Minibinder design against an AbiEii/AbiGii toxin family protein

The target was a bacterial nucleotidyl transferase of the AbiEii/AbiGii toxin family.

Target sequence: MDKDSVYYQQVSLLIRMLSVVATEPVFALKGGTAINLFVQDFPRLSVDIDLAYLPLEPRDEALKNVRSALERIAERINTQPSTSAVLQDNRQDELRIIVTTESATIKIEVSPVARGTLHDPELLPVVESVEDEFGYAEIPVVSQADLYGGKLCAAMDRQHPRDLYDVQRLLNAGGISREIFTGFLTYTLSHPRPIHEVMSPRWKELEQTFYDEFAGMTNEPVELNELIETRSRMVAALQAHFTERDQDFLLSFKRGKPDWTLFDEPSAAELPAIRWKLMNVQRLSKNKDKHQQQLEKLENTLKQWLQV

Starting binder: DEDDDDEEQVEFQLMKMTEEEIEEKIARLIFRDPDARELYEELRESGVDDEREILKPIMLMLIRRRRRRR

Predicted starting complex, target first:
């Protein structure tokens, strides 16, 4: 990689910042940076640090503690030569640090609402190719189920070309395991959109975003049509794992009385975003007509997924 | 009154936005703001599908929250 390029400078800054983030053990790395620099052999650029906040504290306590941890990270970054870190204005409840040097800018972000992970993180080093070019870093990284479960949800909902690329690489490297599928269901339950919408996406036009935000970001060229085809491959791979037991579980959740004995990872019940979703479903049940309409939408989606 | 003025301002802003701009604004708000996310989820689970009808109460909540914090 050209050492004078903006992209080289951004990844160099990213690697240096990961060591500072690692000083706060309440965080684990997730998202595209975790996939591309810690799991896969750096197949594409990824220049932001997305963090999971691990403690399952009540909302207000979590917000305060996340903010304090980010303040300490920003203070540590600001001790480094020619480097500036600005924590976004707390009045707006933004939880990110903008890190700037003369040659690069990156972001460190965390969502306190989506706190916790399905499994414990594992301390991982950057892959060898990244270490050889940019230097060593290690940080707790979320589990494969959390990492790819979240990515699959993003690919179904946000549908960014980078999401589809990361999924294409997963599908080409061995596909979706049952553990990753359970992660997908977990992050579908915690998703702010209704379950049936995440599982039955309306496909967006990709062309503009592909050329504006993704083209040229991969080591090996990728065609737009490969990412378009990945959408169908992804859904088929997810549907291949979907069972009648999974259907029964999801319906029990939507009825407001989840049967966690039907779910492979019942500890998901403790995740705050899932508890919040369940509370909203239970409040909806007071309006029987609206609840029945939403339940029927889910039933129709799940029947299609079973392919019976 | 002040509440009526807020509602008119929010409706004017929403009228100027495309569907894509509305989706992007919602996505940014619910990622960063727990109150916005909770209100979004409540509305979506109650069957509100029109994202303009979701963004409006979120924007109003944010305006009124900021006024109280001043």
């Amino acid at each position: 990689m050209d050492k004078d390029s903006v992209y080289y400078q951004q990844v160099s800054l990213l690697i240096r910042m990961l060591s500072v983030v690692a000083t706060e053990p309440v965080f684990a790395l997730k998202g595209g940076t975790a996939i591309n620099l810690f799991v896969q052999d750096f197949p594409r650029l990824s220049v932001d640090i997305d963090l999971a906040y691990l403690p399952l504290e009540p909302r207000d306590e979590a917000l305060k503690n996340v903010r304090s941890a980010l303040e300490r990270i920003a203070e540590r970054i600001n001790t480094q030569p020619s480097t500036s870190a600005v924590l976004q204005d707390n009045r707006q409840d933004e939880l990110r640090i903008i890190v700037t040097t003369e040659s690069a800018t990156i972001k460190i972000e965390v969502s306190p609402v989506a706190r916790g992970t399905l499994h414990d993180p594992e301390l991982l080093p950057v892959v060898e190719s990244v270490e050889d070019e940019f230097g060593y870093a290690e940080i707790p990284v979320v589990s494969q189920a959390d990492l790819y479960g979240g990515k699959l949800c993003a690919a179904m909902d946000r549908q960014h070309p980078r999401d589809l690329y990361d999924v294409q690489r997963l599908l080409n490297a061995g596909g979706i395991s049952r553990e990753i599928f359970t992660g997908f269901l977990t992050y579908t339950l915690s998703h702010p959109r209704p379950i049936h919408e995440v599982m039955s996406p309306r496909w967006k036009e990709l062309e503009q975003t592909f050329y504006d935000e993704f083209a040229g970001m991969t080591n090996e060229p990728v065609e737009l049509n490969e990412l378009i085809e990945t959408r169908s491959r992804m859904v088929a791979a997810l549907q291949a794992h979907f069972t009648e037991r999974d259907q029964d579980f999801l319906l029990s959740f939507k009825r407001g009385k989840p049967d966690w004995t039907l779910f492979d990872e019942p500890s998901a019940a403790e995740l705050p975003a899932i508890r919040w979703k369940l509370m909203n479903v239970q409040r909806l049940s007071k309006n029987k007509d609206k609840h029945q309409q939403q339940l029927e939408k889910l039933e129709n989606t799940l029947k299609q997924w079973l392919q019976v | 009154d002040e509440d009526d003025d807020d509602e008119e301002q929010v409706e004017f802003q929403l009228m100027k936005m495309t569907e894509e701009e509305i989706e992007e604004k919602i996505a940014r708000l619910i990622f960063r703001d727990p109150d916005a996310r909770e209100l979004y989820e409540e509305l979506r689970e109650s069957g509100v599908d029109d994202e303009r009808e979701i963004l409006k109460p979120i924007m109003l909540m944010l305006i009124r929250r900021r006024r109280r914090r001043r």

All structures and binding outcomes described here were predicted computationally, and none was measured.

1. Arg32 to His, in the binder's second helix, was flagged as probably tighter in the prediction than the starting design, the first reference. The arginine had formed a salt bridge with target Glu94 but sat near the like charge of target Arg96. His32 rested against target Glu94 and Leu95 and hydrogen-bonded to the Leu95 backbone, while binder Arg28 and Arg66 gained salt bridges to target Glu94 and Asp93, respectively. A smaller, mostly neutral side chain may have suited this patch of mixed charge. The variant became the reference.

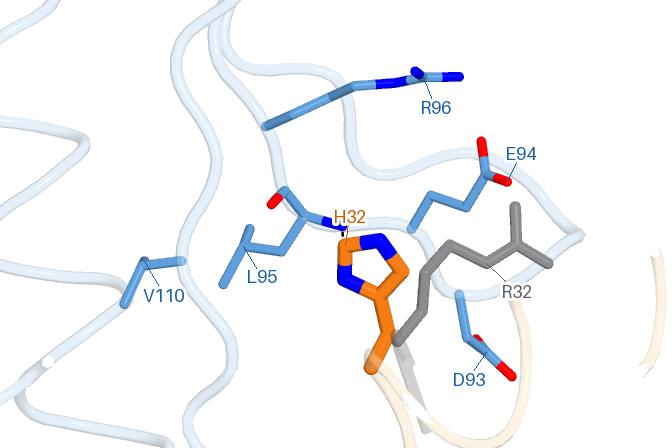
Arg32 to His, with the old side chain gray, the new one orange, and target residues including Glu94, Leu95 and Arg96 blue. The close-ups each come from a single predicted structure, whose polar contacts are dashed; only those that persist from model to model count as bonds in the text.

2. The predicted affinity of the Arg37 to Trp variant, set against the reference, came out behind. From the third helix, Arg37 had lain against target Val113 and Pro192 and hydrogen-bonded to the backbone of target Ser190. The binder now took a different pose, with the tryptophan on target Asn280, Val281 and Leu284. The bulky ring may not have fitted the old arrangement, and the variant was dropped.

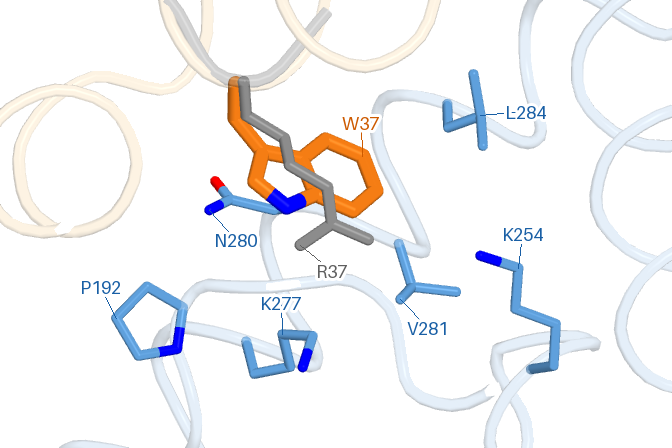
Arg37 to Trp, with the old binder laid onto the new pose, near target Asn280, Val281 and Leu284.

3. With Arg44 changed to Tyr, predicted binding to the target was severely impaired. Arg44, further along the third helix, had contacted target Pro194 and paired with target Glu197, despite the nearby positive charge of target Arg193. The variant could not be placed reliably on the target. Loss of the salt bridge was a plausible cause, and the reference stood.

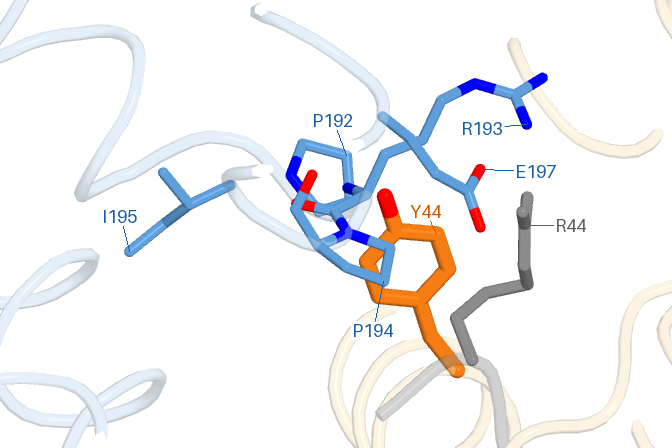
Arg44 to Tyr, laid onto the earlier pose, beside target Arg193, Pro194 and Glu197.

4. Arg28 to Ala, Arg44 to Gln and Glu45 to Asp were together flagged as probably far looser than the reference, with no dependable complex predicted. Binder Arg28 had bonded to target Gln92 and Glu94, Arg44 to target Glu197, and Glu45 to target Lys254 and Lys277. Removing two positive charges and shortening an acid could have disrupted several salt bridges at once, but the effects could not be separated. None was kept.

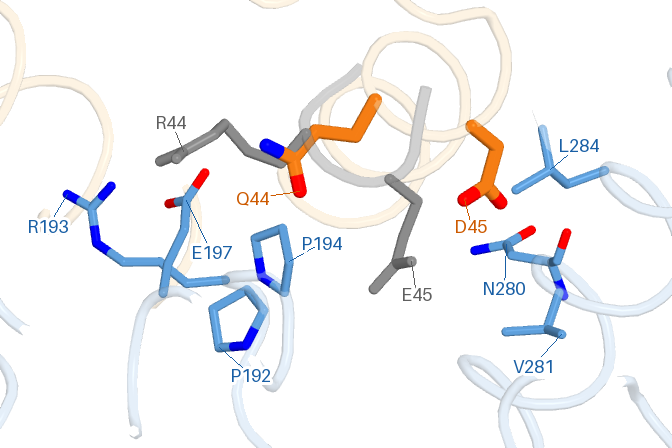
Glu45 to Asp and Arg44 to Gln, with target Pro194, Glu197 and Asn280.

5. The computed affinity of the Glu38 to Asp variant came out even with the reference. Either acid at this third-helix position reached target Arg59, suggesting that the salt bridge tolerated a shorter side chain. Binder Arg66 lost its bonds to target Arg91 and Asp93 at no evident net cost. The reference retained Glu38.

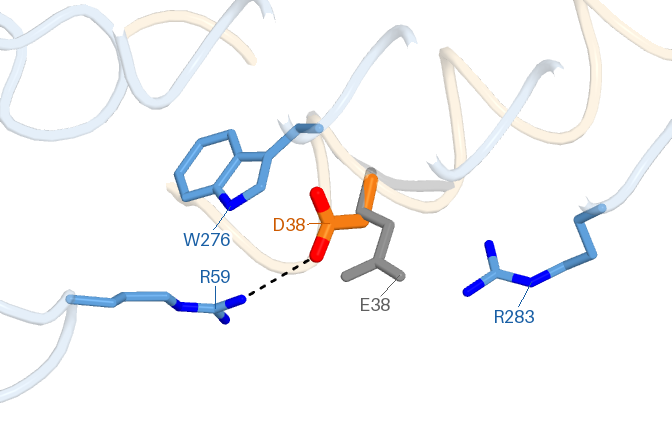
Glu38 to Asp, with target Arg59, Trp276 and Arg283.

6. Under Asp35 to Trp and Asp49 to Trp, modelled binding was impaired. Asp35, early in the third helix, had paired with target Arg59, while Asp49, in the following loop, had sat near the like charge of target Glu197. Any relief of that repulsion may have been outweighed by the lost salt bridge or the added bulk, although no trustworthy pose emerged to show which. Both mutations were discarded.

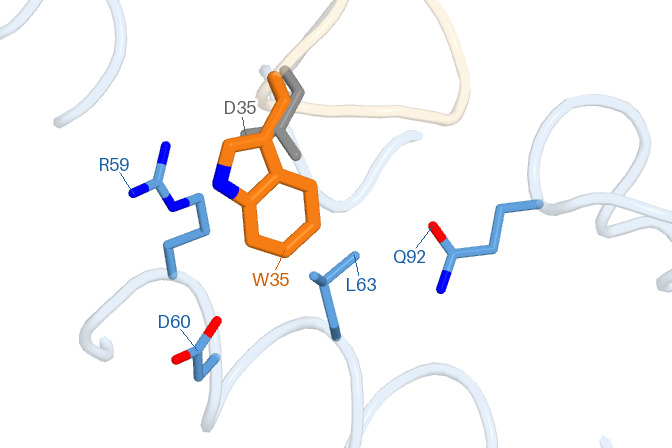
Asp35 to Trp, near target Arg59, Asp60 and Leu63.

7. Glu20 to Ser was flagged as probably indistinguishable from the reference in predicted binding. Neither side chain at this second-helix position held a lasting contact with the target, which likely explained the indifference. Binder Arg66 lost its hydrogen bond to the target Arg91 backbone. The reference was unchanged.

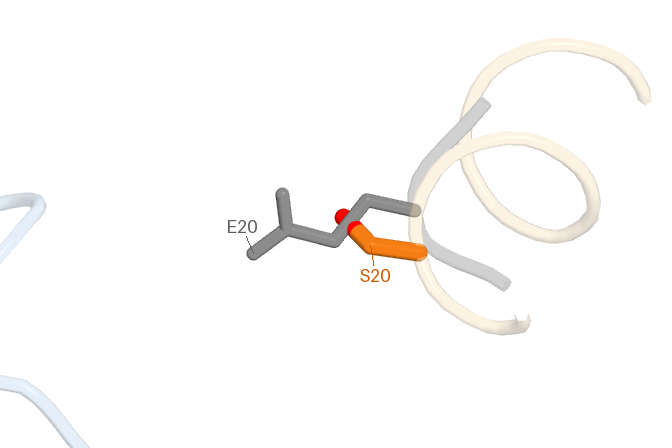
Glu20 to Ser, with no target residue close enough to be drawn.

8. The variant combining Ser46 to Ala and Asp49 to His came out behind the reference in expected affinity. Binder position 46 only grazed target Leu284 and Lys290, before and after. His49 replaced a repulsion from target Glu197 with a hydrogen bond, so the local contacts did not explain the decline. Farther away, binder Arg65 and Arg66 both lost salt bridges to target Asp93, which may have contributed. The pair was set aside.

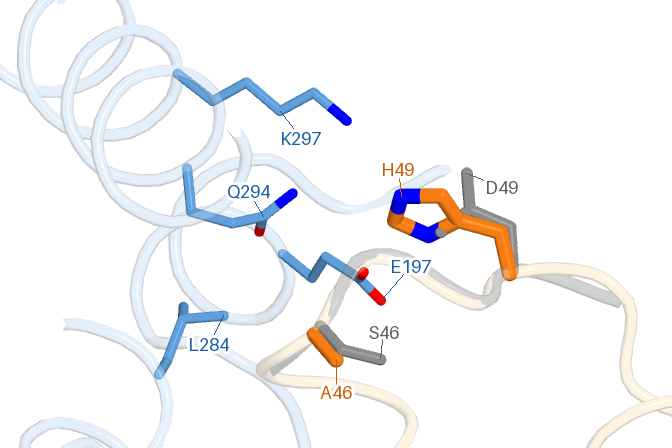
Asp49 to His and Ser46 to Ala, with target Glu197, Leu284 and Gln294.

9. With Leu29 to Met and Glu45 to Ala, binding was predicted to be impaired. Binder Leu29 had merely brushed target Gln92, and methionine found no stable partner. Ala45 touched target Asn280 but gave up the glutamate's salt bridges to target Lys254 and Lys277. That seemed the likelier cause, though it was not isolated, and contacts from binder His32, Arg65 and Arg66 also disappeared. Neither mutation was carried forward.

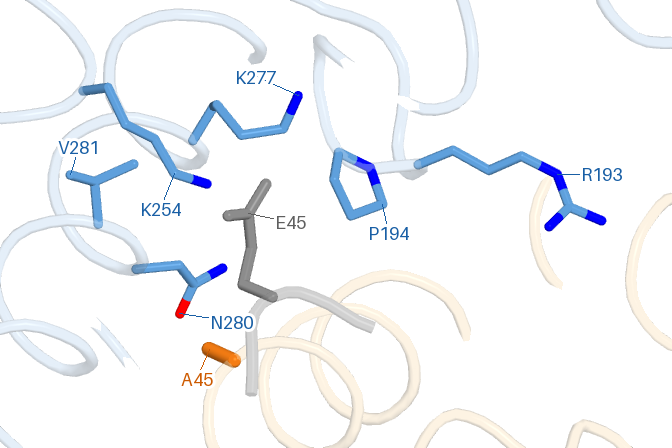
Glu45 to Ala, among target Lys254, Lys277 and Asn280.

10. Arg37 to Trp with Glu41 to Phe was flagged by the prediction as probably tighter than the reference. Trp37 lay against target His191, Pro192, Trp276, Lys277 and Asn280. One helical turn along, Phe41 kept the glutamate's contacts with target Pro192 and Lys277, and exchanged a hydrogen bond to target Asn280 for packing across Asn280, Val281 and Leu284. The added burial apparently outweighed the salt bridges that binder Asp35 and Glu38 lost with target Arg59. Since Trp37 alone had fared worse, Phe41 either supplied the gain or allowed the tryptophan to fit; it was never tried alone. The pair entered the reference.

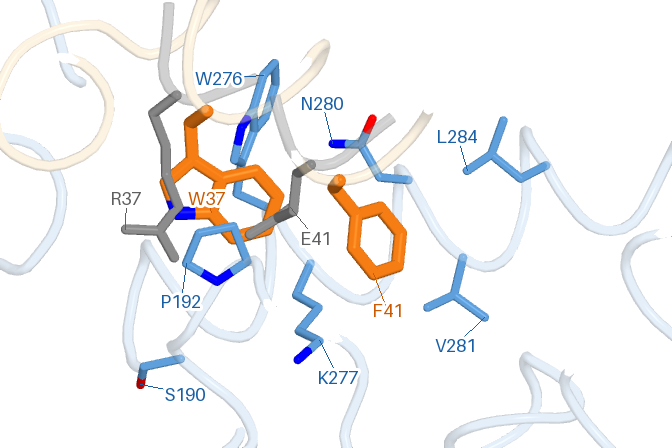
Arg37 to Trp and Glu41 to Phe, with target Pro192, Trp276, Lys277, Asn280 and Leu284.

11. The modelled affinity of the Arg28 to Tyr variant came out ahead of the reference. In place of a salt bridge to target Glu94, the tyrosine packed against target Glu94 and Arg96 and hydrogen-bonded to the target Leu95 backbone. As at binder position 32, a polar ring may have suited these mixed charges better than arginine. Binder Phe31 and His32 also gained hydrogen bonds to the backbones of target Val113 and Val110, respectively, while a few other contacts lapsed. Tyr28 was carried forward.

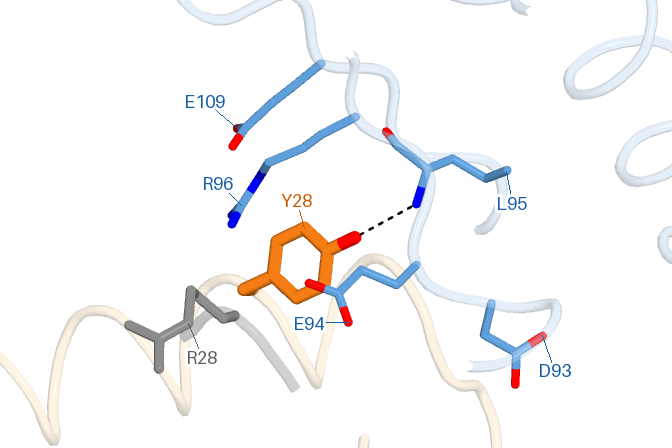
Arg28 to Tyr, beside target Glu94, Leu95 and Arg96.

12. Under Arg44 to Tyr and Asp49 to Glu, computed binding was greatly impaired. In the reference, binder Arg44 still paired with target Glu197, and Asp49 now paired with target Arg202. The mutations removed the first charge and lengthened the side chain carrying the second, and no credible complex was obtained. This variant alone could not apportion the loss, and it was rejected.

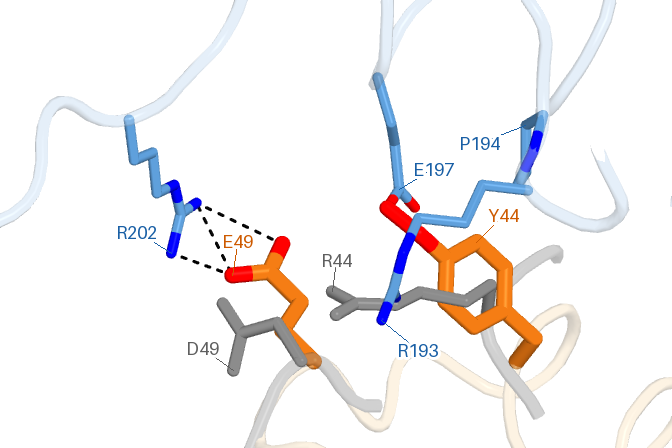
Arg44 to Tyr and Asp49 to Glu, with target Pro194, Glu197 and Arg202.

13. Arg44 to Tyr, alone on the current reference, was flagged as probably much looser, and its predicted placement was again uncertain. The tyrosine was thus sufficient for a large loss without any change at binder position 49. The same result on two backgrounds suggested that a ring near target Pro194 could not replace the charge pairing with target Glu197. Arg44 stayed.

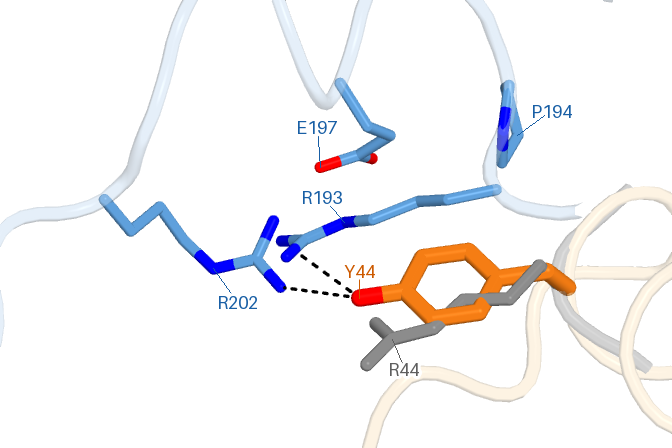
Arg44 to Tyr, near target Arg193, Pro194 and Glu197.

14. For Glu23 to Ala, Glu24 to Asp and Pro34 to Phe, predicted affinity came out ahead of the reference. At the start of the third helix, Pro34 had touched target Arg59 and Trp276, whereas Phe34 lay against target Arg59, Leu63 and Val113. In the second helix, Ala23 gave up a salt bridge to target Lys204, Asp24 sat near the like charge of target Glu213, and Glu20 gained contact with target Thr209. Nonpolar packing by Phe34 was a plausible contributor, but no variant isolated it. All three mutations joined the reference.

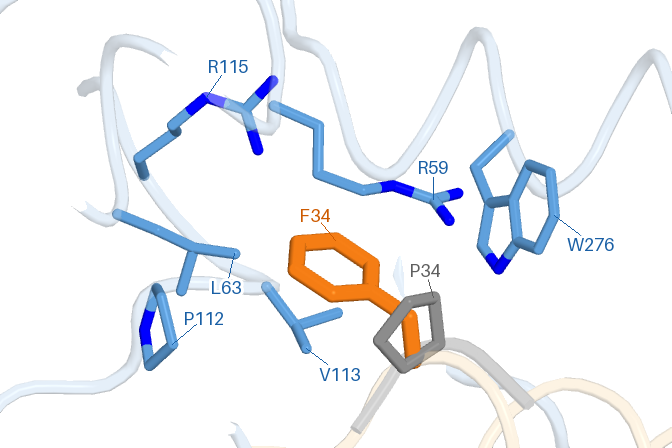
Pro34 to Phe, with target Arg59, Leu63 and Val113.

15. With Ile30 to Tyr and Phe31 to Val, near the end of the second helix, predicted binding was strongly impaired. Tyr30 kept the isoleucine's contact with target Pro192 and added hydrogen bonds to target Asp157 and His191. Val31 preserved the backbone hydrogen bond to target Ser111 but lost the ring's packing against target Ala114, His191 and Pro192. The new polar bonds may have been poor compensation for that burial, although the tyrosine could itself have been costly. Neither was adopted.

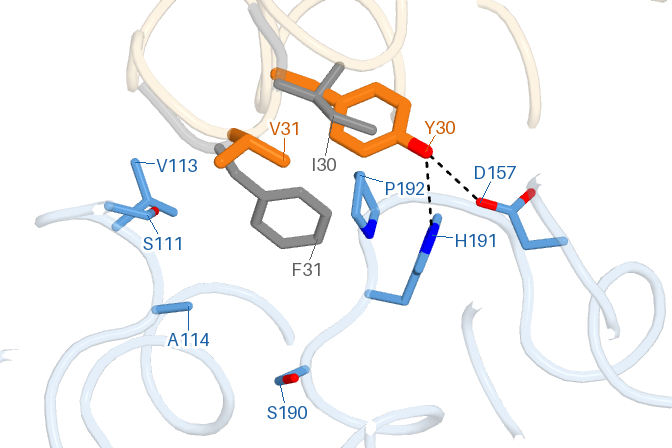
Phe31 to Val and Ile30 to Tyr, with target Ala114, Asp157, His191 and Pro192.

16. His32 to Lys, Arg44 to Val and Arg65 to Asn were flagged as probably far looser than the reference in the prediction. Lys32 maintained the hydrogen bond to the target Val110 backbone. Val44 still touched target Pro194 but could not pair with target Glu197, and Asn65, in the fourth helix, lost the salt bridge to target Asp93. The result matched the other replacements of Arg44, though all three mutations could have contributed. The reference stood.

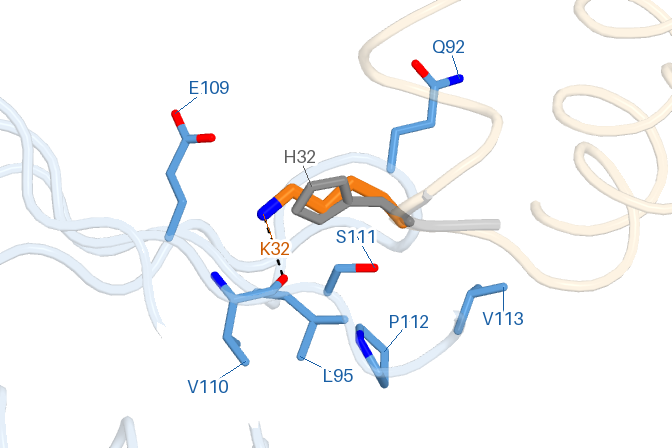
His32 to Lys, near target Leu95, Glu109 and Val110.

The best design was variant 14, which was predicted to bind far better than the start and had a confidently modelled interface. It carried Glu23 to Ala, Glu24 to Asp, Arg28 to Tyr, Arg32 to His, Pro34 to Phe, Arg37 to Trp and Glu41 to Phe.

Final binder: DEDDDDEEQVEFQLMKMTEEEIADKIAYLIFHDFDAWELYFELRESGVDDEREILKPIMLMLIRRRRRRR

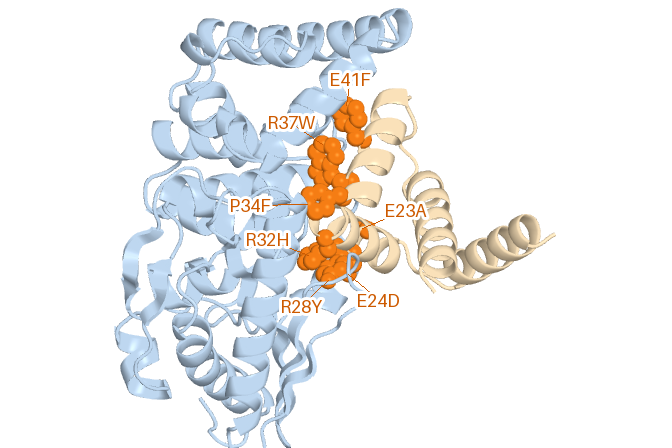
The whole final complex, with the target pale blue, the binder pale orange and the side chains that differ from the start as orange spheres.

The predictions favored an interface carried by aromatic side chains on the binder's second and third helices. Polar rings at positions 28 and 32 suited the region around target Glu94, Arg96 and Val110. Large hydrophobic rings occupied the rest: Phe31 against target Ala114, His191 and Pro192, Phe34 against target Leu63 and Val113, and Trp37 with Phe41 between target Pro192 and the helical stretch from Trp276 to Leu284.

Beside those rings, the predictions favored complementary charges, above all binder Arg44 facing target Glu197, since every variant that replaced it fared far worse. Support for Glu45 near target Lys254 and Arg65 near target Asp93 came only from combined mutations. The changes to avoid were replacing Arg44, introducing Trp37 without Phe41, and shrinking Phe31 while enlarging Ile30. Extra hydrogen bonds did not ensure better predicted binding when packing or salt bridges were lost along with them.